The target is a metal-binding protein from Microbulbifer: MLEGWVKRAFLSLMFAASLAGIAIAESTGNTAAMVVYKHPLCFCCNKWITHLKENDLETTSVFKVDMQGVKRKWGIPRGMEGCHTAIWHDRYVFEGHVPALHIQKFLASPPEGSVGLIVAGMPIGSPGMEDGEKFEPYNIYLLLKGGDYRLYARIEKPDET

The starting design is an 88-residue minibinder: GEHLSAEEIIDVMGEVLDEHMIRAYELREAGDEEEAERVREEMRAKLRALYERGRREHPEAFEKHKDAFLMFLGHNKYLQELVRSLKQ

The two are predicted to dock like this:
Amino acid sequence: MLEGWVKRAFLSLMFAASLAGIAIAESTGNTAAMVVYKHPLCFCCNKWITHLKENDLETTSVFKVDMQGVKRKWGIPRGMEGCHTAIWHDRYVFEGHVPALHIQKFLASPPEGSVGLIVAGMPIGSPGMEDGEKFEPYNIYLLLKGGDYRLYARIEKPDET
Amino acid sequence: GEHLSAEEIIDVMGEVLDEHMIRAYELREAGDEEEAERVREEMRAKLRALYERGRREHPEAFEKHKDAFLMFLGHNKYLQELVRSLKQ
């Protein structure tokens, strides 16, 4: 008499959904895996690193006098170079003065086929390039596999970062 | 004297830059702009001396790195006069 309803109740008691919660909790170990390749004379790179630390993005620095090998390995287009090249978990590149907010947004939801983000040059007023009230609007580019790139965000004002 | 490679001289320049910029920033935040400027003057003198040493001891290597010097140092507002003198 009881066999018909037991099969339905038994499936409910398996609690298979409880295993999904365990996988979500194990992400906490990835906080210190950003490697920043920088030239020894790049003081603005150090200010950018401080900006990342203030936003809970831990880094390790590696001094490189010749940055071209690292930039070539990660497919940084000619004319798009920043002053430093930061590598997150040997997986994504952040070239130049990319704001921590945009790094965090990117890492939370990386677009399909993306390699990372680029801020070309050293725009005045970008994180690490602050100069009083001076501000140079700049683009953040999405770098894609195969060397293509497109606009990710445009920063018109200091408070957009 | 002590033998340094071109890259070691550049590394020492980076250490001088970092140490003095941080010290000058701390002094400015503490309201001592006069001492902050004296630290920046000391920094410029040390960077010039190291650059001139690198040019004498490693002329080809320092010419190779000249564009990087102008790019990184030229964006620092406290080093504009030094950069102009290095172009001469």
């Amino acid at each position: 008499m009881l066999e018909g309803w037991v099969k339905r109740a038994f499936l409910s008691l398996m609690f298979a959904a409880s295993l999904a919660g365990i996988a979500i909790a194990e992400s906490t170990g990835n906080t210190a895996a950003m490697v920043v390749y920088k030239h020894p004379l790049c003081f603005c790179c150090n200010k950018w690193i401080t900006h990342l630390k203030e936003n809970d993005l831990e880094t390790t620095s590696v001094f490189k006098v010749d940055m071209q090998g690292v930039k070539r390995k990660w497919g940084i287009p000619r004319g798009m170079e920043g002053c430093h090249t930061a590598i997150w978990h040997d997986r994504y590149v952040f070239e130049g003065h990319v704001p921590a907010l945009h790094i965090q947004k990117f890492l939370a939801s990386p677009p399909e086929g993306s390699v990372g983000l680029i801020v070309a040059g050293m725009p005045i007023g970008s994180p690490g390039m602050e100069d009083g009230e001076k501000f140079e609007p700049y683009n953040i580019y999405l770098l894609l596999k195969g060397g293509d790139y497109r606009l990710y965000a445009r920063i018109e004002k200091p408070d957009e970062t | 004297g002590e033998h340094l490679s071109a890259e070691e001289i550049i590394d020492v320049m980076g250490e001088v830059l970092d140490e003095h910029m941080i010290r000058a920033y701390e002094l400015r935040e503490a309201g001592d702009e006069e001492e902050a400027e004296r630290v920046r003057e000391e920094m410029r003198a040390k960077l010039r001396a190291l650059y001139e040493r690198g040019r004498r001891e490693h002329p080809e290597a320092f010419e190779k790195h000249k564009d990087a010097f102008l790019m990184f140092l030229g964006h620092n507002k406290y080093l504009q006069e030094l950069v102009r003198s290095l172009k001469q």

The site centres on a target loop carrying His39, Pro40, Leu41 and Cys42. Around it lie Phe43 and Asn46 in a helix, Phe63 in a strand, and Val65, Cys83 and Met122 in other loops. The binder meets this largely nonpolar surface with its first and third helices. All structures and rankings here are computed, reflecting predicted interface quality with no support from experiment.

## Design 1

What happens with Asp11 to Leu in the binder's first helix and Leu50 to Ile in its second?

Result: The design ranks far higher than the start, and both replacements are kept. Asp11 only grazed the target's Pro40 and Phe63, whereas Leu11 rests against both. Trading a charge for a hydrocarbon beside two nonpolar rings is the likely benefit, since position 50 makes no lasting target contact, but neither replacement is tested alone.

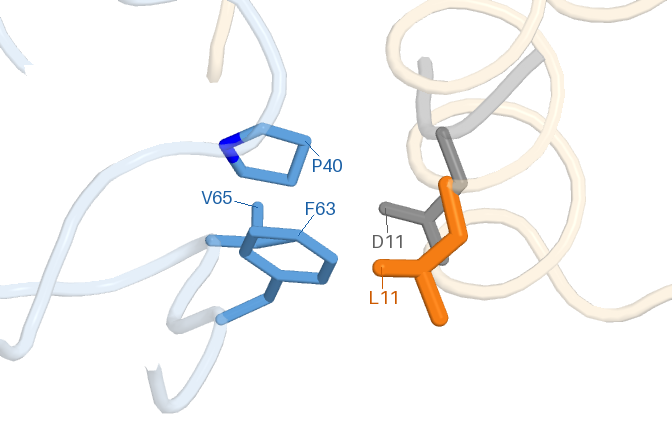
Asp11 to Leu beside Pro40, Phe63 and Val65, with the old side chain gray, the new one orange and target residues blue. Dashes in these pictures mark polar contacts in a single prediction; the text follows the consensus of the predictions, so the two can differ.

## Design 2

How does the binder fare with Ile10 to Glu in the first helix and His65 to Phe in the third?

Result: It ranks far lower than the best design so far. Ile10 lay against the target's Pro40 and Val65, and the binder's His65 also met Val65. Now the binder cannot be placed reliably. A carboxylate on this nonpolar patch may be costly, though the larger ring could also interfere.

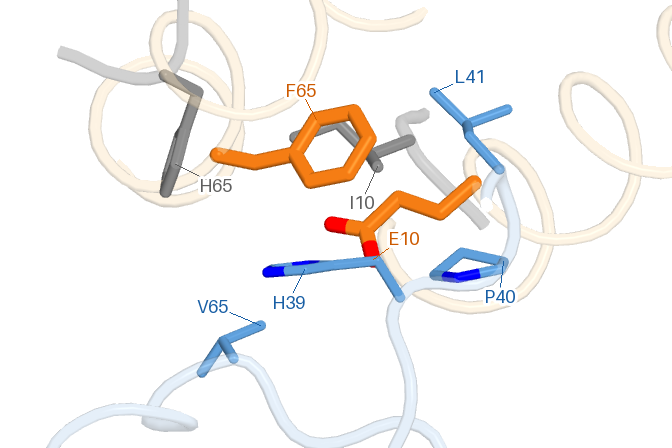
Ile10 to Glu and His65 to Phe near the target's Pro40 and Val65.

## Design 3

What about two neighbours in the first helix, Met13 to Val and Gly14 to Tyr?

Result: This pair ranks far lower, with no dependable binding arrangement. Met13 leaned on the target's Leu41, and Gly14 just brushed Pro40 and Leu41. Valine has less reach than methionine, and tyrosine may need more room than glycine leaves.

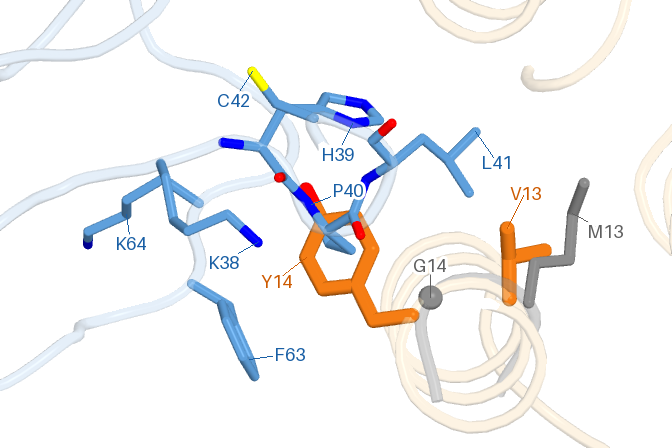
Met13 to Val and Gly14 to Tyr, overlaid on the earlier pose, near the target's Pro40, Leu41 and Phe63.

## Design 4

Where do Met13 to Arg and, in the third helix, Phe72 to Met leave the design?

Result: It ranks far lower, and its placement is uncertain. Arginine brings a charge where Met13 met the target's Leu41, while methionine removes a ring that touched His39, Leu41, Cys42 and Cys83. Either could disrupt the centre of the interface.

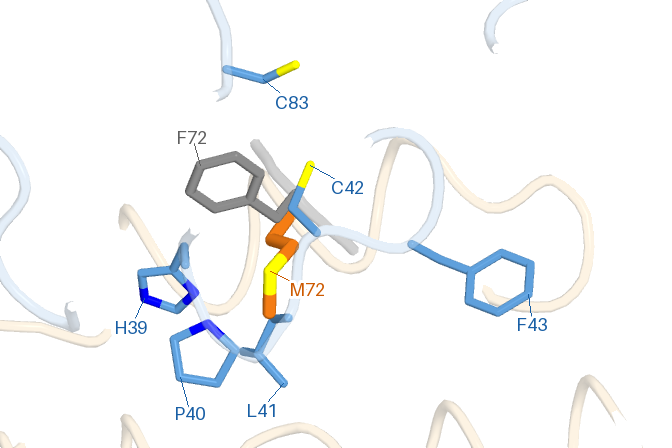
Phe72 to Met, overlaid on the earlier pose, among the target's His39, Leu41, Cys42 and Cys83.

## Design 5

What follows from Gly14 to Met together with Leu73 to Tyr in the third helix?

Result: The ranking is far lower. Gly14 skimmed the target's Pro40 and Leu41, and Leu73 pressed against Leu41. Both replacements add bulk around that loop, so crowding is plausible, but there is no trustworthy pose to confirm it.

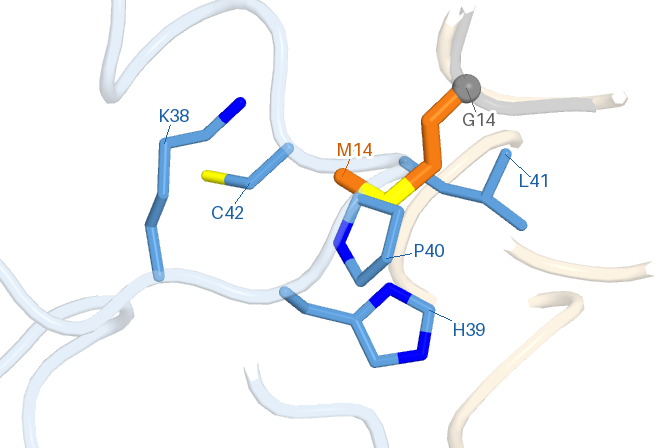
Gly14 to Met, overlaid on the earlier pose, beside target residues Lys38 through Cys42.

## Design 6

How do Gly14 to Phe and Asp18 to His, one helical turn apart, compare with the best design so far?

Result: They rank far lower, and no clear pose emerges. Asp18 made a hydrogen bond to the target's Asn46, which histidine may not reproduce. Phenylalanine, meanwhile, adds a ring where the helix passes close to the target's Pro40 and Leu41.

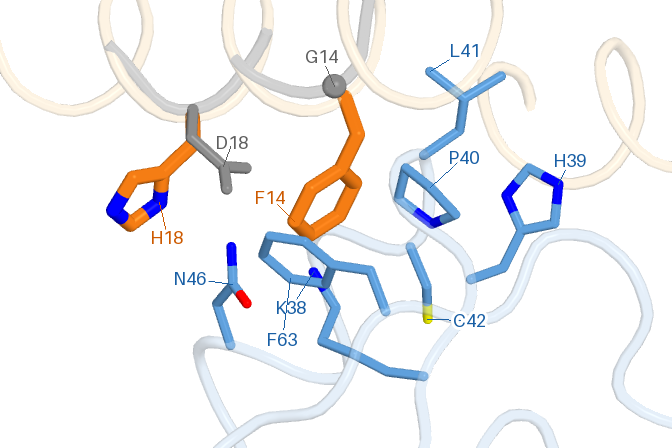
Gly14 to Phe and Asp18 to His, overlaid on the earlier pose, near the target's Pro40, Leu41 and Asn46.

## Design 7

What do Phe69 to Val and Phe72 to Tyr, both in the third helix, do?

Result: The design ranks higher and becomes the best design so far, so both carry forward. Tyr72 keeps the ring's contacts with the target's His39, Leu41, Cys42 and Cys83, and adds a hydrogen bond to the Cys83 backbone. Val69 still meets Leu41 but gives up His39. The binder shifts, and its Met71 leaves the target's Met122. Tyrosine's hydroxyl may explain the gain, though the smaller residue at 69 could also help the helix settle.

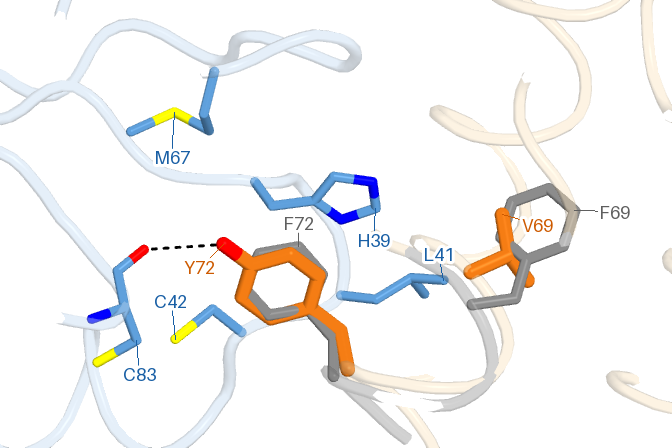
Phe69 to Val and Phe72 to Tyr near the target's His39, Leu41 and Cys83, with the old binder overlaid on the new pose.

## Design 8

What comes of Glu2 to Gln in a loop and Glu7 to Pro in the first helix?

Result: The ranking is about level, and neither is kept. Position 2 has no stable target contact, and Pro7 touches the target's Val65 as Glu7 did. Proline often breaks helices but is probably tolerated this near the start of one.

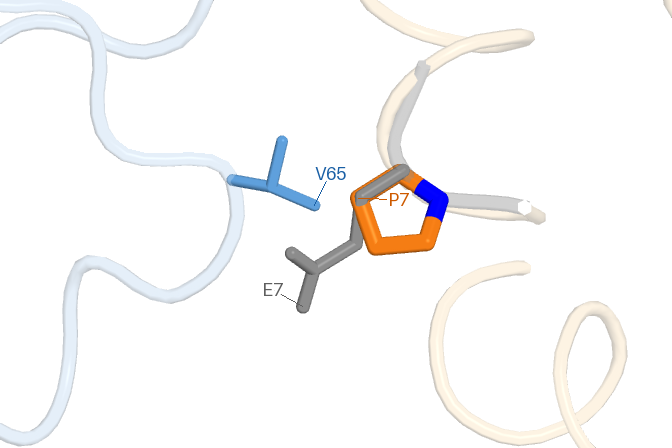
Glu7 to Pro beside the target's Val65.

## Design 9

How does the binder respond to Met13 to Arg and Leu73 to Arg?

Result: It ranks far lower and has no reliable position on the target. Both original side chains lay against the target's Leu41, from different helices. Leucine offers nothing to balance a charge, so arginines are probably poor partners for it.

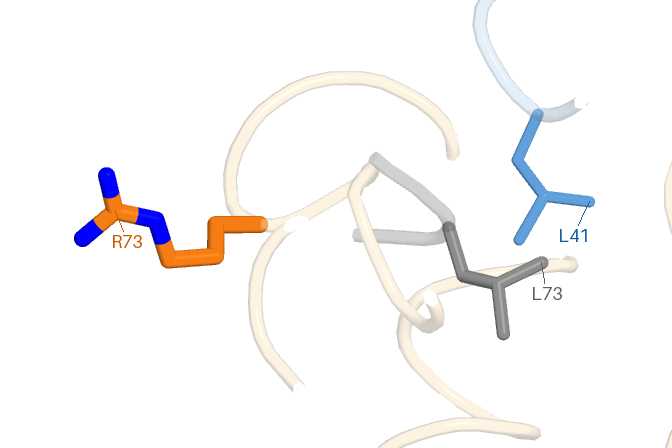
Leu73 to Arg, overlaid on the earlier pose, beside the target's Leu41.

## Design 10

What is the effect of Lys46 to Leu in the second helix with Tyr72 to Ser?

Result: This design ranks lower. Ser72 still reaches the target's His39 and Leu41 but loses Cys42 and Cys83, including the backbone hydrogen bond. Position 46 has no regular target contact either way, which points to the missing tyrosine.

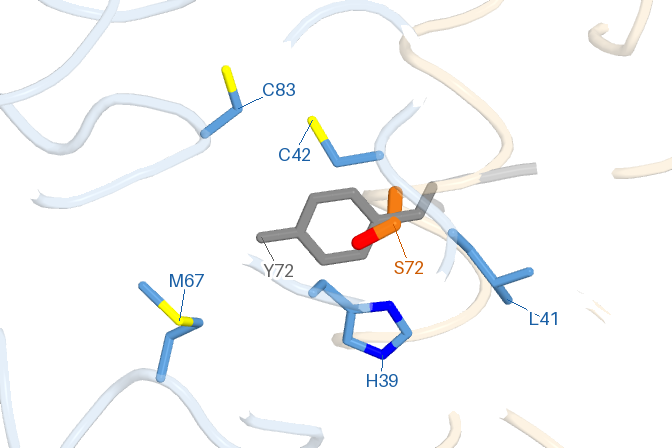
Tyr72 to Ser among the target's His39, Leu41, Cys42 and Cys83.

## Design 11

Where does Met13 to Val rank when paired with Ala49 to Glu in the second helix?

Result: Far lower than the best design so far. Val13 retains contact with the target's Leu41, but the binder moves and its Ile22 loses the target's Phe43. Position 49 does not engage the target. These contacts hardly explain so large a drop; either replacement might disturb the binder's own fold.

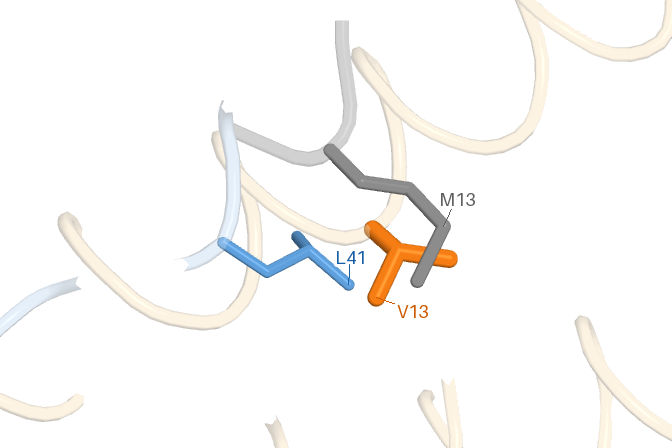
Met13 to Val beside the target's Leu41.

## Design 12

What if Glu2 to Gln accompanies His75 to Ile in the third helix?

Result: The rank is essentially unchanged, and the best design so far stands. Ile75 sits against the target's Met122 as histidine did, suggesting that this contact needs no particular polar group. Position 2 again has no steady partner on the target.

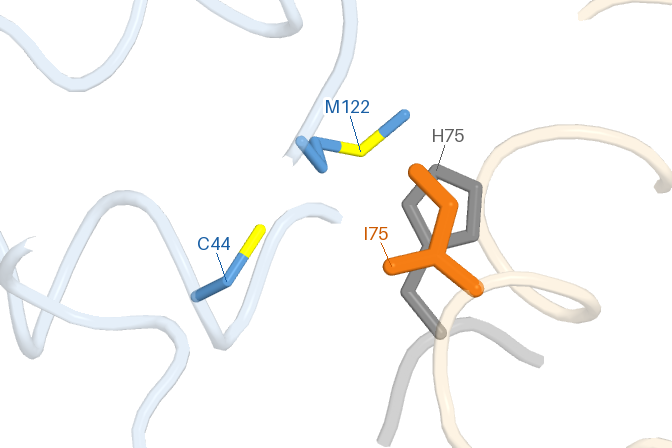
His75 to Ile near the target's Cys44 and Met122.

## Design 13

How do Glu8 to Trp and Asp18 to Gln, both in the first helix, fare?

Result: They rank about the same and are not kept. Gln18 preserves the hydrogen bond to the target's Asn46, adds others to the Pro40 and Cys42 backbone, and touches Phe63. Position 8 stays uninvolved. As the binder shifts, its Leu11 trades the target's Phe63 for Val65, its Ile10 loses Pro40, and its Lys77 loses a salt bridge to the target's Asp131. Gains and losses appear to cancel.

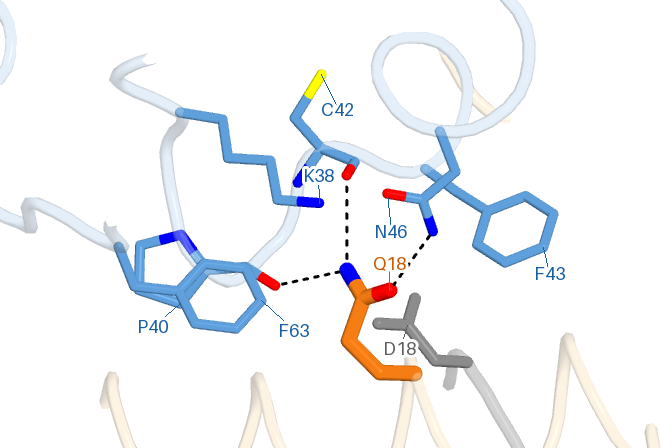
Asp18 to Gln near the target's Pro40, Cys42, Asn46 and Phe63.

## Design 14

What happens with Val16 to Ala in the first helix and Val69 to Gly in the third?

Result: The pair ranks lower. Val69 rested on the target's Leu41, whereas Gly69 only skims His39 and Leu41 in a shifted pose. Lost packing and glycine's flexibility are plausible causes. Position 16 has no lasting target contact but could matter within the binder.

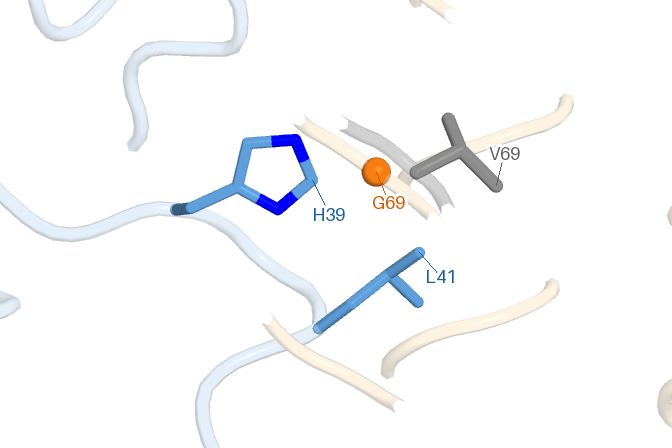
Val69 to Gly beside the target's His39 and Leu41.

## Design 15

What does Gly14 to Phe do alongside Ile22 to Lys, farther along the first helix?

Result: Together they rank far lower. Phe14 lies against the target's Pro40 and Phe63, and the binder's Ile10 gains Leu41. However, the pose changes, Lys22 lacks isoleucine's contact with the target's Phe43, and Asp18 loses its bond to Asn46. The ring may find room only by displacing the helix, though lysine could share the blame.

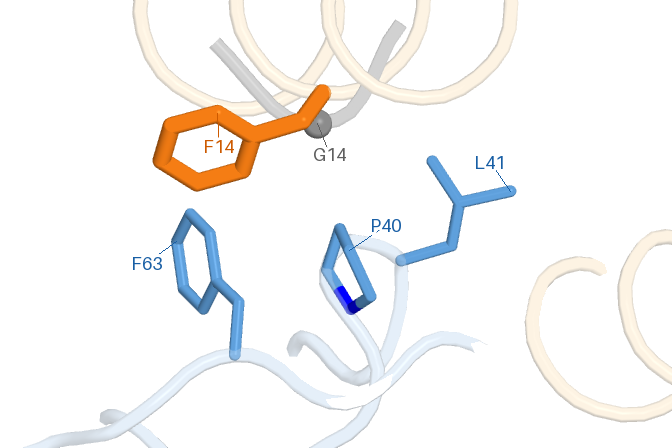
Gly14 to Phe near the target's Pro40, Leu41 and Phe63.

## Design 16

How does Tyr72 to Ser fare with Glu15 to Lys in the first helix?

Result: It ranks lower than the best design so far. The binder shifts, and Ser72 keeps only the target's His39 and Leu41, while position 15 has no consistent target contact. A similar drop with a different companion in Design 10 strengthens the inference that losing tyrosine is the cause.

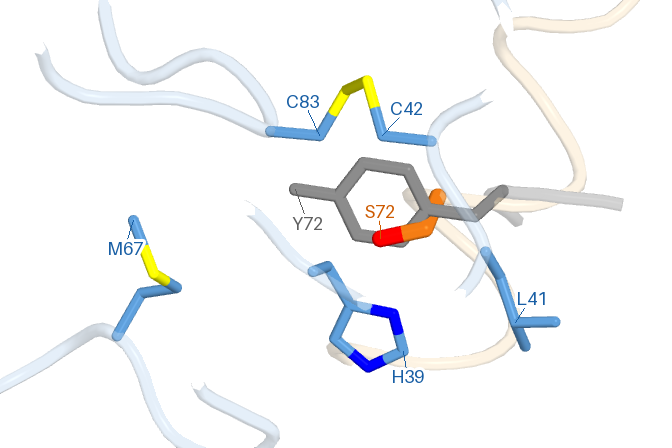
Tyr72 to Ser beside the target's His39, Leu41, Cys42 and Cys83.

## What this target wants

The overall best is Design 7, which combines Asp11 to Leu, Leu50 to Ile, Phe69 to Val and Phe72 to Tyr. It ranks far higher than the start, and its interface is predicted with confidence.

Its sequence is: GEHLSAEEIILVMGEVLDEHMIRAYELREAGDEEEAERVREEMRAKLRAIYERGRREHPEAFEKHKDAVLMYLGHNKYLQELVRSLKQ

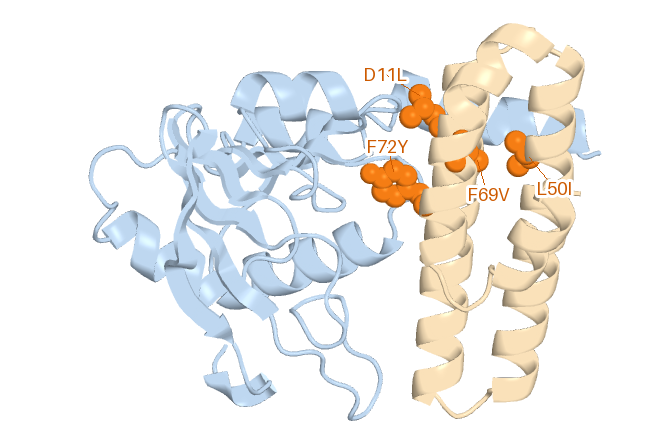
The whole final complex, with the target pale blue, the binder pale orange and side chains that differ from the start as orange spheres.

The predictions favor nonpolar side chains around the target's central loop: binder Ile10 and Leu11 over Pro40, and Met13, Leu17, Val69 and Leu73 around Leu41. The binder's Met21 and Ile22 extend this cover to the target's Phe43. At binder position 72 they favor an aromatic ring, with tyrosine also able to bond to the target's Cys83 backbone.

The edges look more tolerant. Binder position 18 reaches the target's Asn46 as either Asp or Gln, position 75 meets Met122 as His or Ile, and position 7 meets Val65 as Glu or Pro.

Because the replacements come in pairs, individual causes remain inferences. With that caution, the predictions favor keeping the binder's Met13 and Gly14, avoiding charges at positions 10, 11, 13, 22 and 73, and not trimming position 69 to glycine or 72 to serine.